# Designing a minibinder for thiamine diphosphokinase

The target is thiamine diphosphokinase from Bacillales.

Target sequence: ATGGRLDHFMGAMQILEKPEYTKKQINIKIIDQQNEISYLSAKDYNIDRDLNYPYISSIPIAYPTVISLINFKYELKQASLQLGSTLTISNELIKPQGIVSIHSGSVLMIKSKD

Starting binder sequence: NNEEELMLKIMLAALKFFILKGKKSLRELKRDLDELERMVEASGSPEARAMYESVRKLYYERVARRRAQ

In silico complex, binder last:
């Protein structure tokens, strides 16, 4: 049996078998001791600051992905994320709430701690 | 299919994150990278292949940093 965090993602694939979910907002979260992982499609998301998982990374799934980050330590306005970019790794909110806007494309949002 | 390709891209994005954050052992990361290579080859997706190559580059950059320490 394979170990590691890829096994956790395999469990989440069952929901993606339905095409209806792949075309709509996906609210699926995978939570382990270190991370809370969500798929974000092209939409605006209000994000509450969670001091248990203070770091927020947005890793593009589609390329290009165009993203804005509001009320983050490193704000972005309609930034086009290229293959290989690390621009959106380990950001964090500076207010109790912020916004992640996916203008086109999609991201894997990972809230983490260390 | 599109669902399988989406899931493959999600797994590649997750692996990219783990490589960049440095939380997992290099052995665990290599195992995941090799498994994803097989899935990428089977998919025939040029976009997934490009993502895989980008992630693989990051893995070996981390290997190089470990060796320099």
């Amino acid at each position: 049996a394979t170990g590691g965090r890829l096994d956790h993602f395999m469990g989440a694939m069952q929901i993606l078998e339905k095409p209806e979910y792949t075309k709509k907002q996906i609210n699926i979260k995978i939570i382990d001791q270190q991370n809370e992982i969500s798929y974000l499609s092209a939409k605006d998301y209000n994000i509450d600051r969670d001091l248990n998982y203070p770091y927020i990374s947005s890793i593009p799934i589609a390329y290009p992905t165009v993203i804005s980050l509001i009320n983050f330590k490193y704000e972005l306005k309609q930034a086009s994320l290229q293959l290989g970019s690390t621009l959106t790794i380990s950001n964090e909110l500076i207010k109790p709430q912020g916004i992640v806007s996916i203008h086109s494309g999609s991201v894997l949002m990972i809230k983490s701690k260390d | 299919n599109n669902e399988e390709e989406l899931m493959l891209k999600i797994m590649l994005a997750a692996l990219k994150f783990f490589i960049l954050k440095g939380k997992k052992s290099l052995r665990e990361l290599k195992r995941d990278l090799d498994e994803l290579e097989r899935m990428v080859e089977a998919s025939g997706s040029p976009e997934a292949r490009a993502m895989y190559e980008s992630v693989r580059k990051l893995y070996y950059e981390r290997v190089a940093r470990r060796r320099a320490q």

All structures and binding effects described here are computed, and none is measured.

## 1. What do Lys16Phe and Phe18Glu do to the starting binder?

Result: Predicted binding is improved. In helix 1, Lys16 lies against target Ile59 and hydrogen-bonds to the Ser85 backbone, whereas Phe16 covers the target loop at Gly84 and Thr86. Glu18 turns simple contact with target Arg5 into a salt bridge. Either replacement could be responsible. This mutant becomes the parent sequence, on which the next replacements are made.

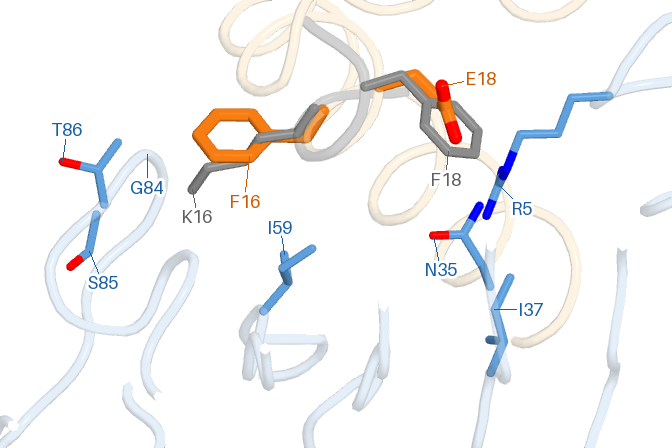
Lys16Phe and Phe18Glu near target Arg5, Gly84 and Thr86, with old side chains gray, new ones orange and target residues blue. Only one of the repeated predictions is pictured each time, with dashes for its possible hydrogen bonds; some don't hold up in repeat predictions, and the text doesn't count them.

## 2. How does the parent sequence respond to Phe17Met and Arg31Ile?

Result: Predicted affinity falls sharply, and no reliable complex emerges. Phe17, in helix 1, rests on target strand residues Ser57, Ile59 and Ile110, while Arg31, in helix 2, only grazes the target. Losing the ring is the likelier cause.

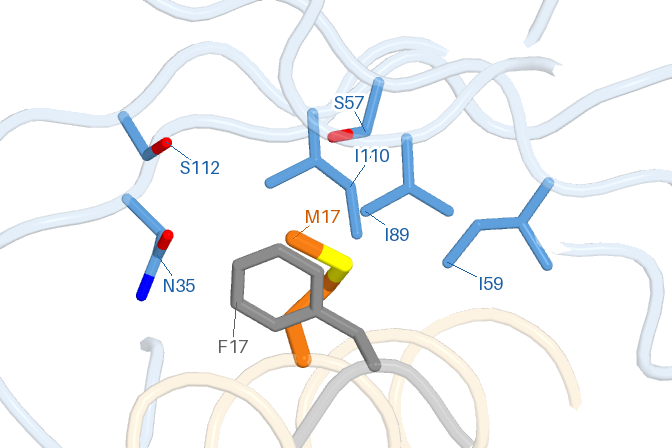
Phe17Met beside target Ser57, Ile59 and Ile110.

## 3. What follows from Leu6Tyr, Met7Phe and Phe17Ile?

Result: Predicted binding is greatly reduced, with no dependable pose. In the parent sequence, binder Leu6 meets target Tyr39, and binder Met7 meets target Met13 and Leu16. Larger rings may crowd these helix 1 sites, but Phe17 is also lost again.

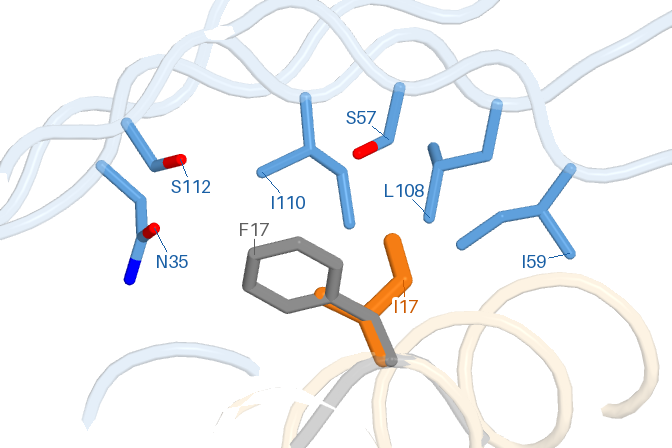
Phe17Ile laid onto the parent's pose, near target Ile59 and Ile110.

## 4. What about Met7Ile with Lys23Arg?

Result: Predicted affinity is much lower. Ile7 leaves target Met13 and Leu16 for Glu17, and the binder's Glu18 salt bridge disappears. Arg23, in a binder loop, keeps the hydrogen bond to the target Lys113 backbone and adds contacts with Gln34 and Asn35. The lost nonpolar packing may outweigh these gains.

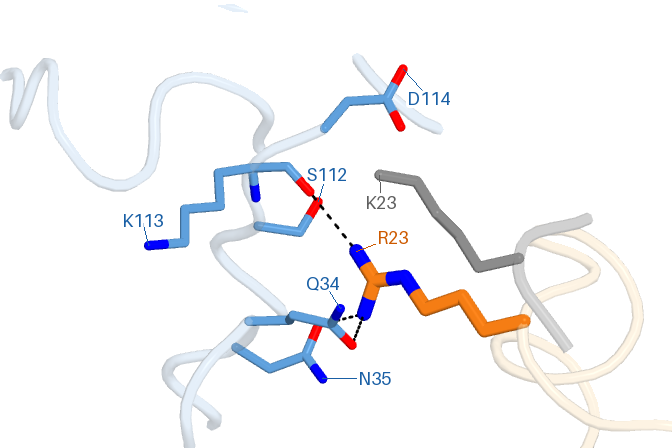
Lys23Arg beside target Gln34, Asn35 and Lys113.

## 5. How do Glu3Leu, Phe17Tyr and Ala50Ile fare?

Result: This mutant is expected to reduce affinity greatly. Tyr17 preserves the ring's packing and hydrogen-bonds to target Ser112. However, Leu3 in helix 1 cannot keep glutamate's hydrogen bond to target Thr22, and Ile50 in helix 3 makes no lasting contact. Binder Lys23 also loses its backbone bond. The cause is not isolated.

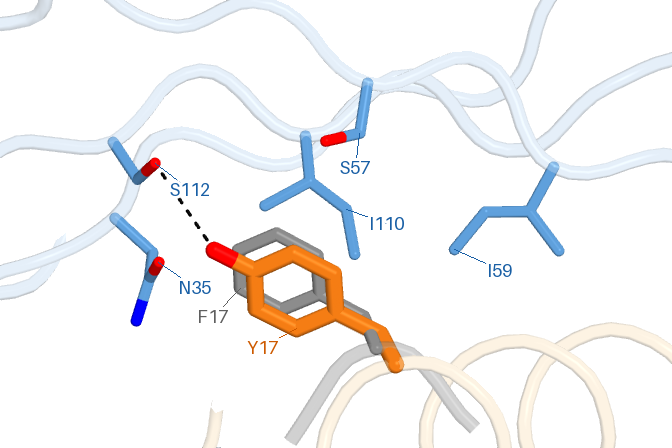
Phe17Tyr beside target Ile59, Ile110 and Ser112.

## 6. What happens with Phe17Tyr, Lys24Val and Ser54Leu?

Result: Predicted binding is essentially unchanged, so the parent sequence stays. Tyr17 again bonds to target Ser112, Val24 gives up a loop contact with target Arg5, and Leu54 in helix 3 still meets target Leu83. Tyrosine can evidently be accommodated, which suggests the previous loss involves its companions.

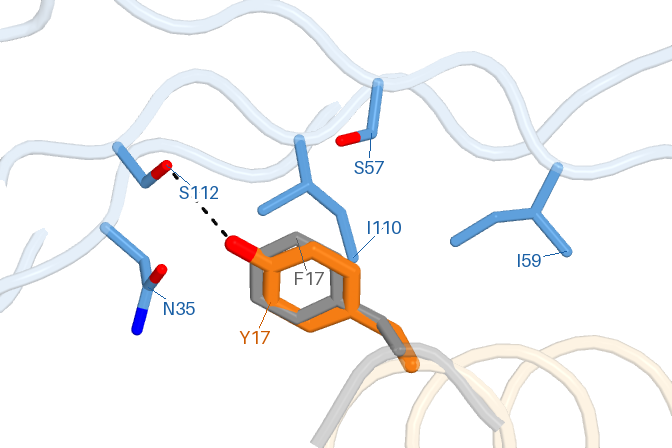
Phe17Tyr with target Ser57, Ile59 and Ser112.

## 7. Where do Glu3Asn, Lys9Trp and Ser54Tyr lead?

Result: Predicted affinity falls steeply, and the binder cannot be placed reliably. In the parent sequence, Glu3 bonds to target Thr22, Lys9 of helix 1 lies along target Ile61, and Ser54 touches target Leu83. Either bulky ring might obstruct docking.

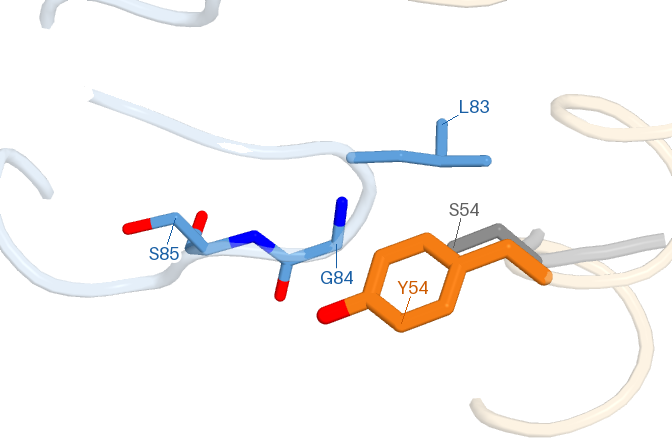
Ser54Tyr laid onto the parent's pose, near target Leu83.

## 8. What is the effect of Glu3Pro, Met7Lys and Glu18Met?

Result: Predicted affinity holds about level. Lys7, unbranched like methionine, keeps target Met13 and Leu16 and adds a salt bridge to Glu17. Pro3 loses the bond to target Thr22, and Met18 the bridge to target Arg5. Those interactions are either dispensable or compensated, and nothing is carried forward.

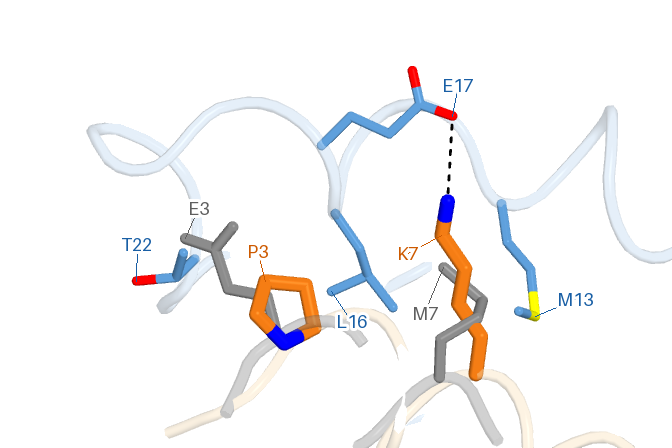
Met7Lys and Glu3Pro near target Met13, Leu16, Glu17 and Thr22.

## 9. What comes of Met11Asn, Phe16Leu and Met39His?

Result: Predicted binding is about the same, and the parent sequence remains. Asn11 in helix 1 keeps target Met10 and adds Phe9, while His39 in helix 2 newly reaches target Met10. Leu16 retains target Gly84 and exchanges Thr86 for Ile59, so position 16 may not need a ring.

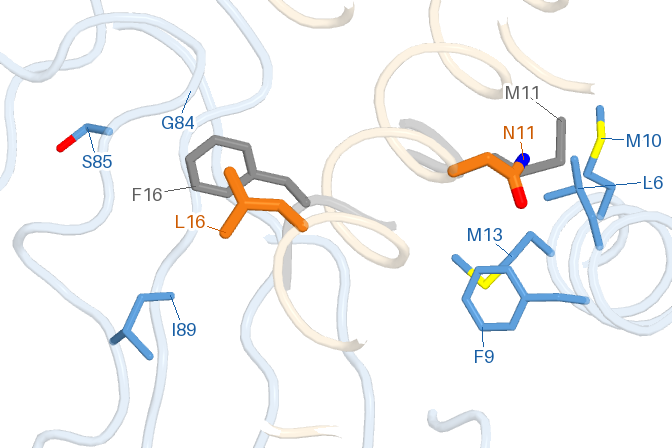
Phe16Leu and Met11Asn near target Phe9, Met10 and Gly84.

## 10. What if Lys21Arg accompanies Ser54Lys?

Result: Predicted binding is effectively unchanged, leaving the parent sequence in place. Arg21, in helix 1, hydrogen-bonds to target Asn35 instead of Ser90, and Lys54 stays against target Leu83. The binder shifts, gaining contacts with target Ile30 and Met10 but losing others, including the Arg5 salt bridge. These appear to balance.

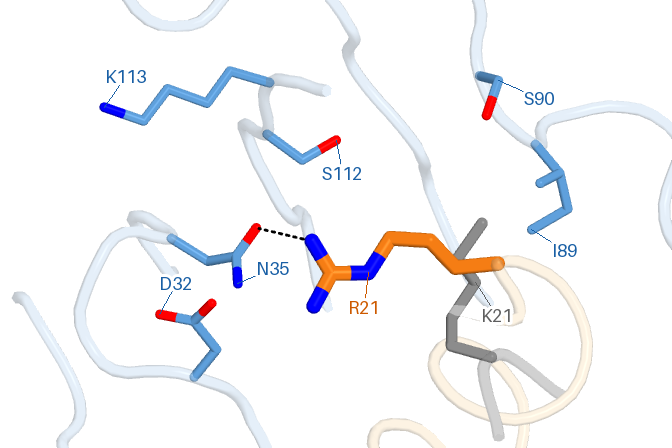
Lys21Arg near target Asn35 and Ser90.

## 11. How do Lys9Trp and Met51Val compare with the parent sequence?

Result: Predicted affinity is far lower, without a trustworthy pose. Met51, in helix 3, normally touches target Tyr63 and Leu83, and valine is shorter. Yet both mutants carrying Trp9 lack a reliable pose, suggesting that tryptophan fits poorly beside target Ile61.

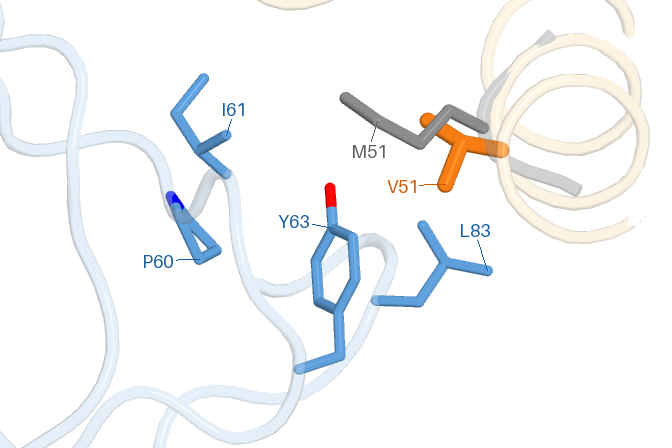
Met51Val laid onto the parent's pose, near target Tyr63 and Leu83.

## 12. What do Phe16Tyr, Leu20Val and Ser54Gly bring?

Result: Predicted binding is strongly reduced. Tyr16 hydrogen-bonds to the target backbone at Gly84 and Ser85, and Val20 in helix 1 keeps target Thr86 and Ile89, but Gly54 nearly loses target Leu83. The binder shifts, losing its Met11 contact with target Met10 and its Lys23 backbone bond. Glycine may also loosen helix 3.

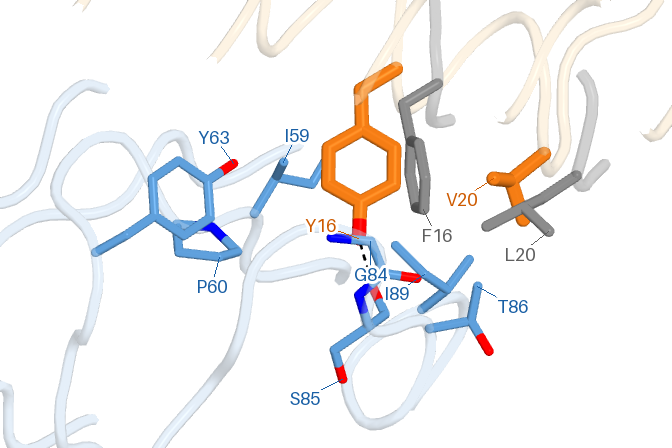
Phe16Tyr and Leu20Val near target Gly84, Ser85, Thr86 and Ile89.

## 13. How does the binder take Glu3Met, Ala50Val and Met51Val?

Result: Predicted affinity is lower. Met3 loses hold of target Thr22, possibly contributing, and Val50, like alanine, only brushes target Leu83. Val51 keeps target Tyr63 and Leu83, which further implicates Trp9 in mutant 11.

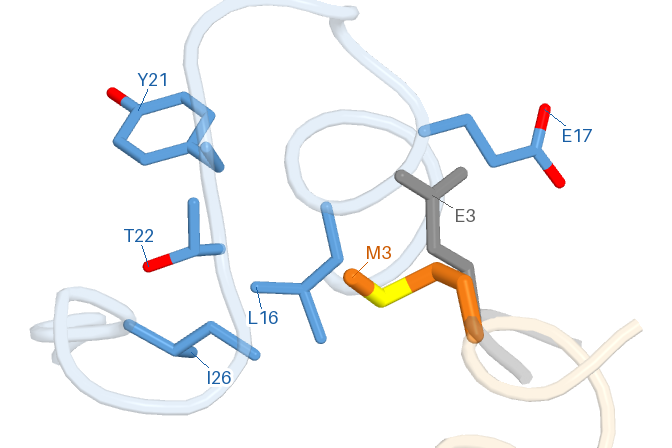
Glu3Met near target Leu16 and Thr22.

## 14. What changes with Glu3Leu and Asp32Glu?

Result: The pair is expected to reduce affinity substantially. Leu3 loses the hydrogen bond to target Thr22, and Glu32 in helix 2 leaves target Leu6, only skimming Gly3. Binder Ile10 also loses target Met13. These modest contact changes do not readily explain so large a drop.

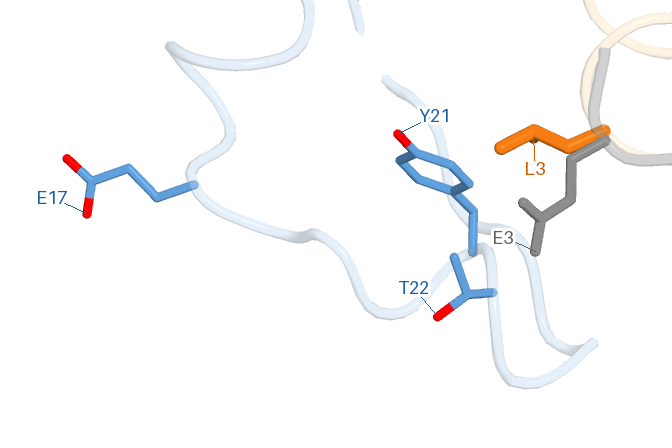
Glu3Leu near target Tyr21 and Thr22.

## 15. What is predicted for Glu18Pro, Met51Ile and Ser54Glu?

Result: Predicted affinity falls a long way, and no reliable pose remains. Proline cannot bridge to target Arg5 and, lacking a backbone NH, may distort helix 1 beside Phe17. The two helix 3 replacements, facing target Tyr63 and Leu83, could also contribute.

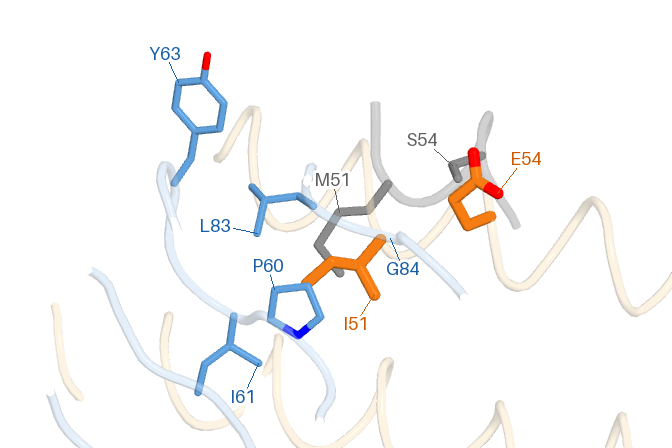
Met51Ile and Ser54Glu near target Tyr63 and Leu83.

## 16. What do Phe17Leu and Glu35Trp do together?

Result: Predicted binding is severely reduced, with no credible complex. Glu35, in helix 2, only grazes target Leu6, though tryptophan could crowd it. Methionine, isoleucine and leucine at position 17 all accompany a lost pose, suggesting that the target's strand surface prefers a flat ring.

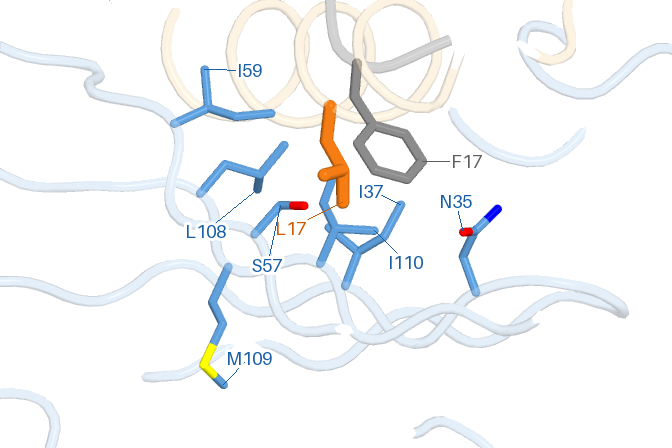
Phe17Leu laid onto the parent's pose, near target Ser57, Ile59 and Ile110.

## 17. What happens with Ile10Met, Glu18Phe and Asp32Glu?

Result: Predicted affinity rises, and this mutant becomes the parent sequence. Binder Met10, in helix 1, keeps target Met13, Tyr39 and Leu108 but releases Phe9. Phe18 trades the salt bridge for packing against target Leu6 and Asn35. Glu32 extends from target Leu6 to Asp7 and Met10, and binder Glu28 gains a hydrogen bond to the target Leu6 backbone. A closer fit around this target helix may explain the gain, but no replacement earns sole credit, and Glu32 also occurs in mutant 14.

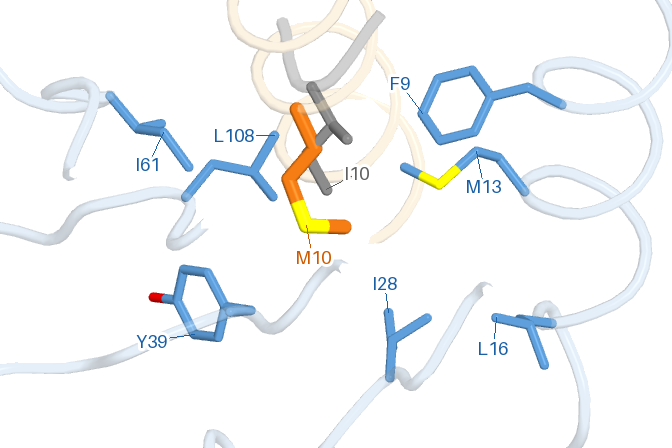
Ile10Met among target Phe9, Met13, Tyr39 and Leu108.

## What does this target want from a binder?

Mutant 17 is the best design overall, with a confidently modelled interface and much higher predicted affinity than the start. It carries Ile10Met, Lys16Phe and Asp32Glu, with the original Phe18 restored.

Final binder sequence: NNEEELMLKMMLAALFFFILKGKKSLRELKRELDELERMVEASGSPEARAMYESVRKLYYERVARRRAQ

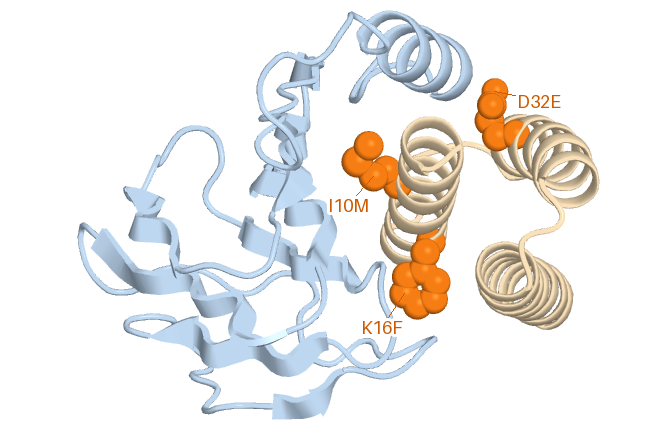
The final complex, with the target pale blue, the binder pale orange and side chains that differ from the start as orange spheres.

The predictions favor a largely nonpolar face on binder helix 1. Position 17 appears to need an aromatic ring over target Ser57, Ile59 and Ile110. Binder Met10 suits the patch at target Met13, Tyr39 and Leu108, and a long, unbranched side chain at position 7 reaches target Met13 and Leu16. Phenylalanine, or perhaps leucine, at position 16 covers the target's Gly84 loop, with binder Leu20 against target Thr86 and Ile89.

Around this face, binder Lys21 and Lys23 hydrogen-bond to target Ser90 and the Lys113 backbone. Binder Phe18, Glu28 and Glu32 surround target Leu6, so the Arg5 salt bridge is optional. Binder Met51 covers target Tyr63 and Leu83.

The predictions argue against nonaromatic residues at position 17 and tryptophan at 9, and more tentatively against leucine at 3 and proline at 18, although none is tested alone. Extra hydrogen bonds do not ensure higher predicted affinity, and the safer course is to preserve the central packing.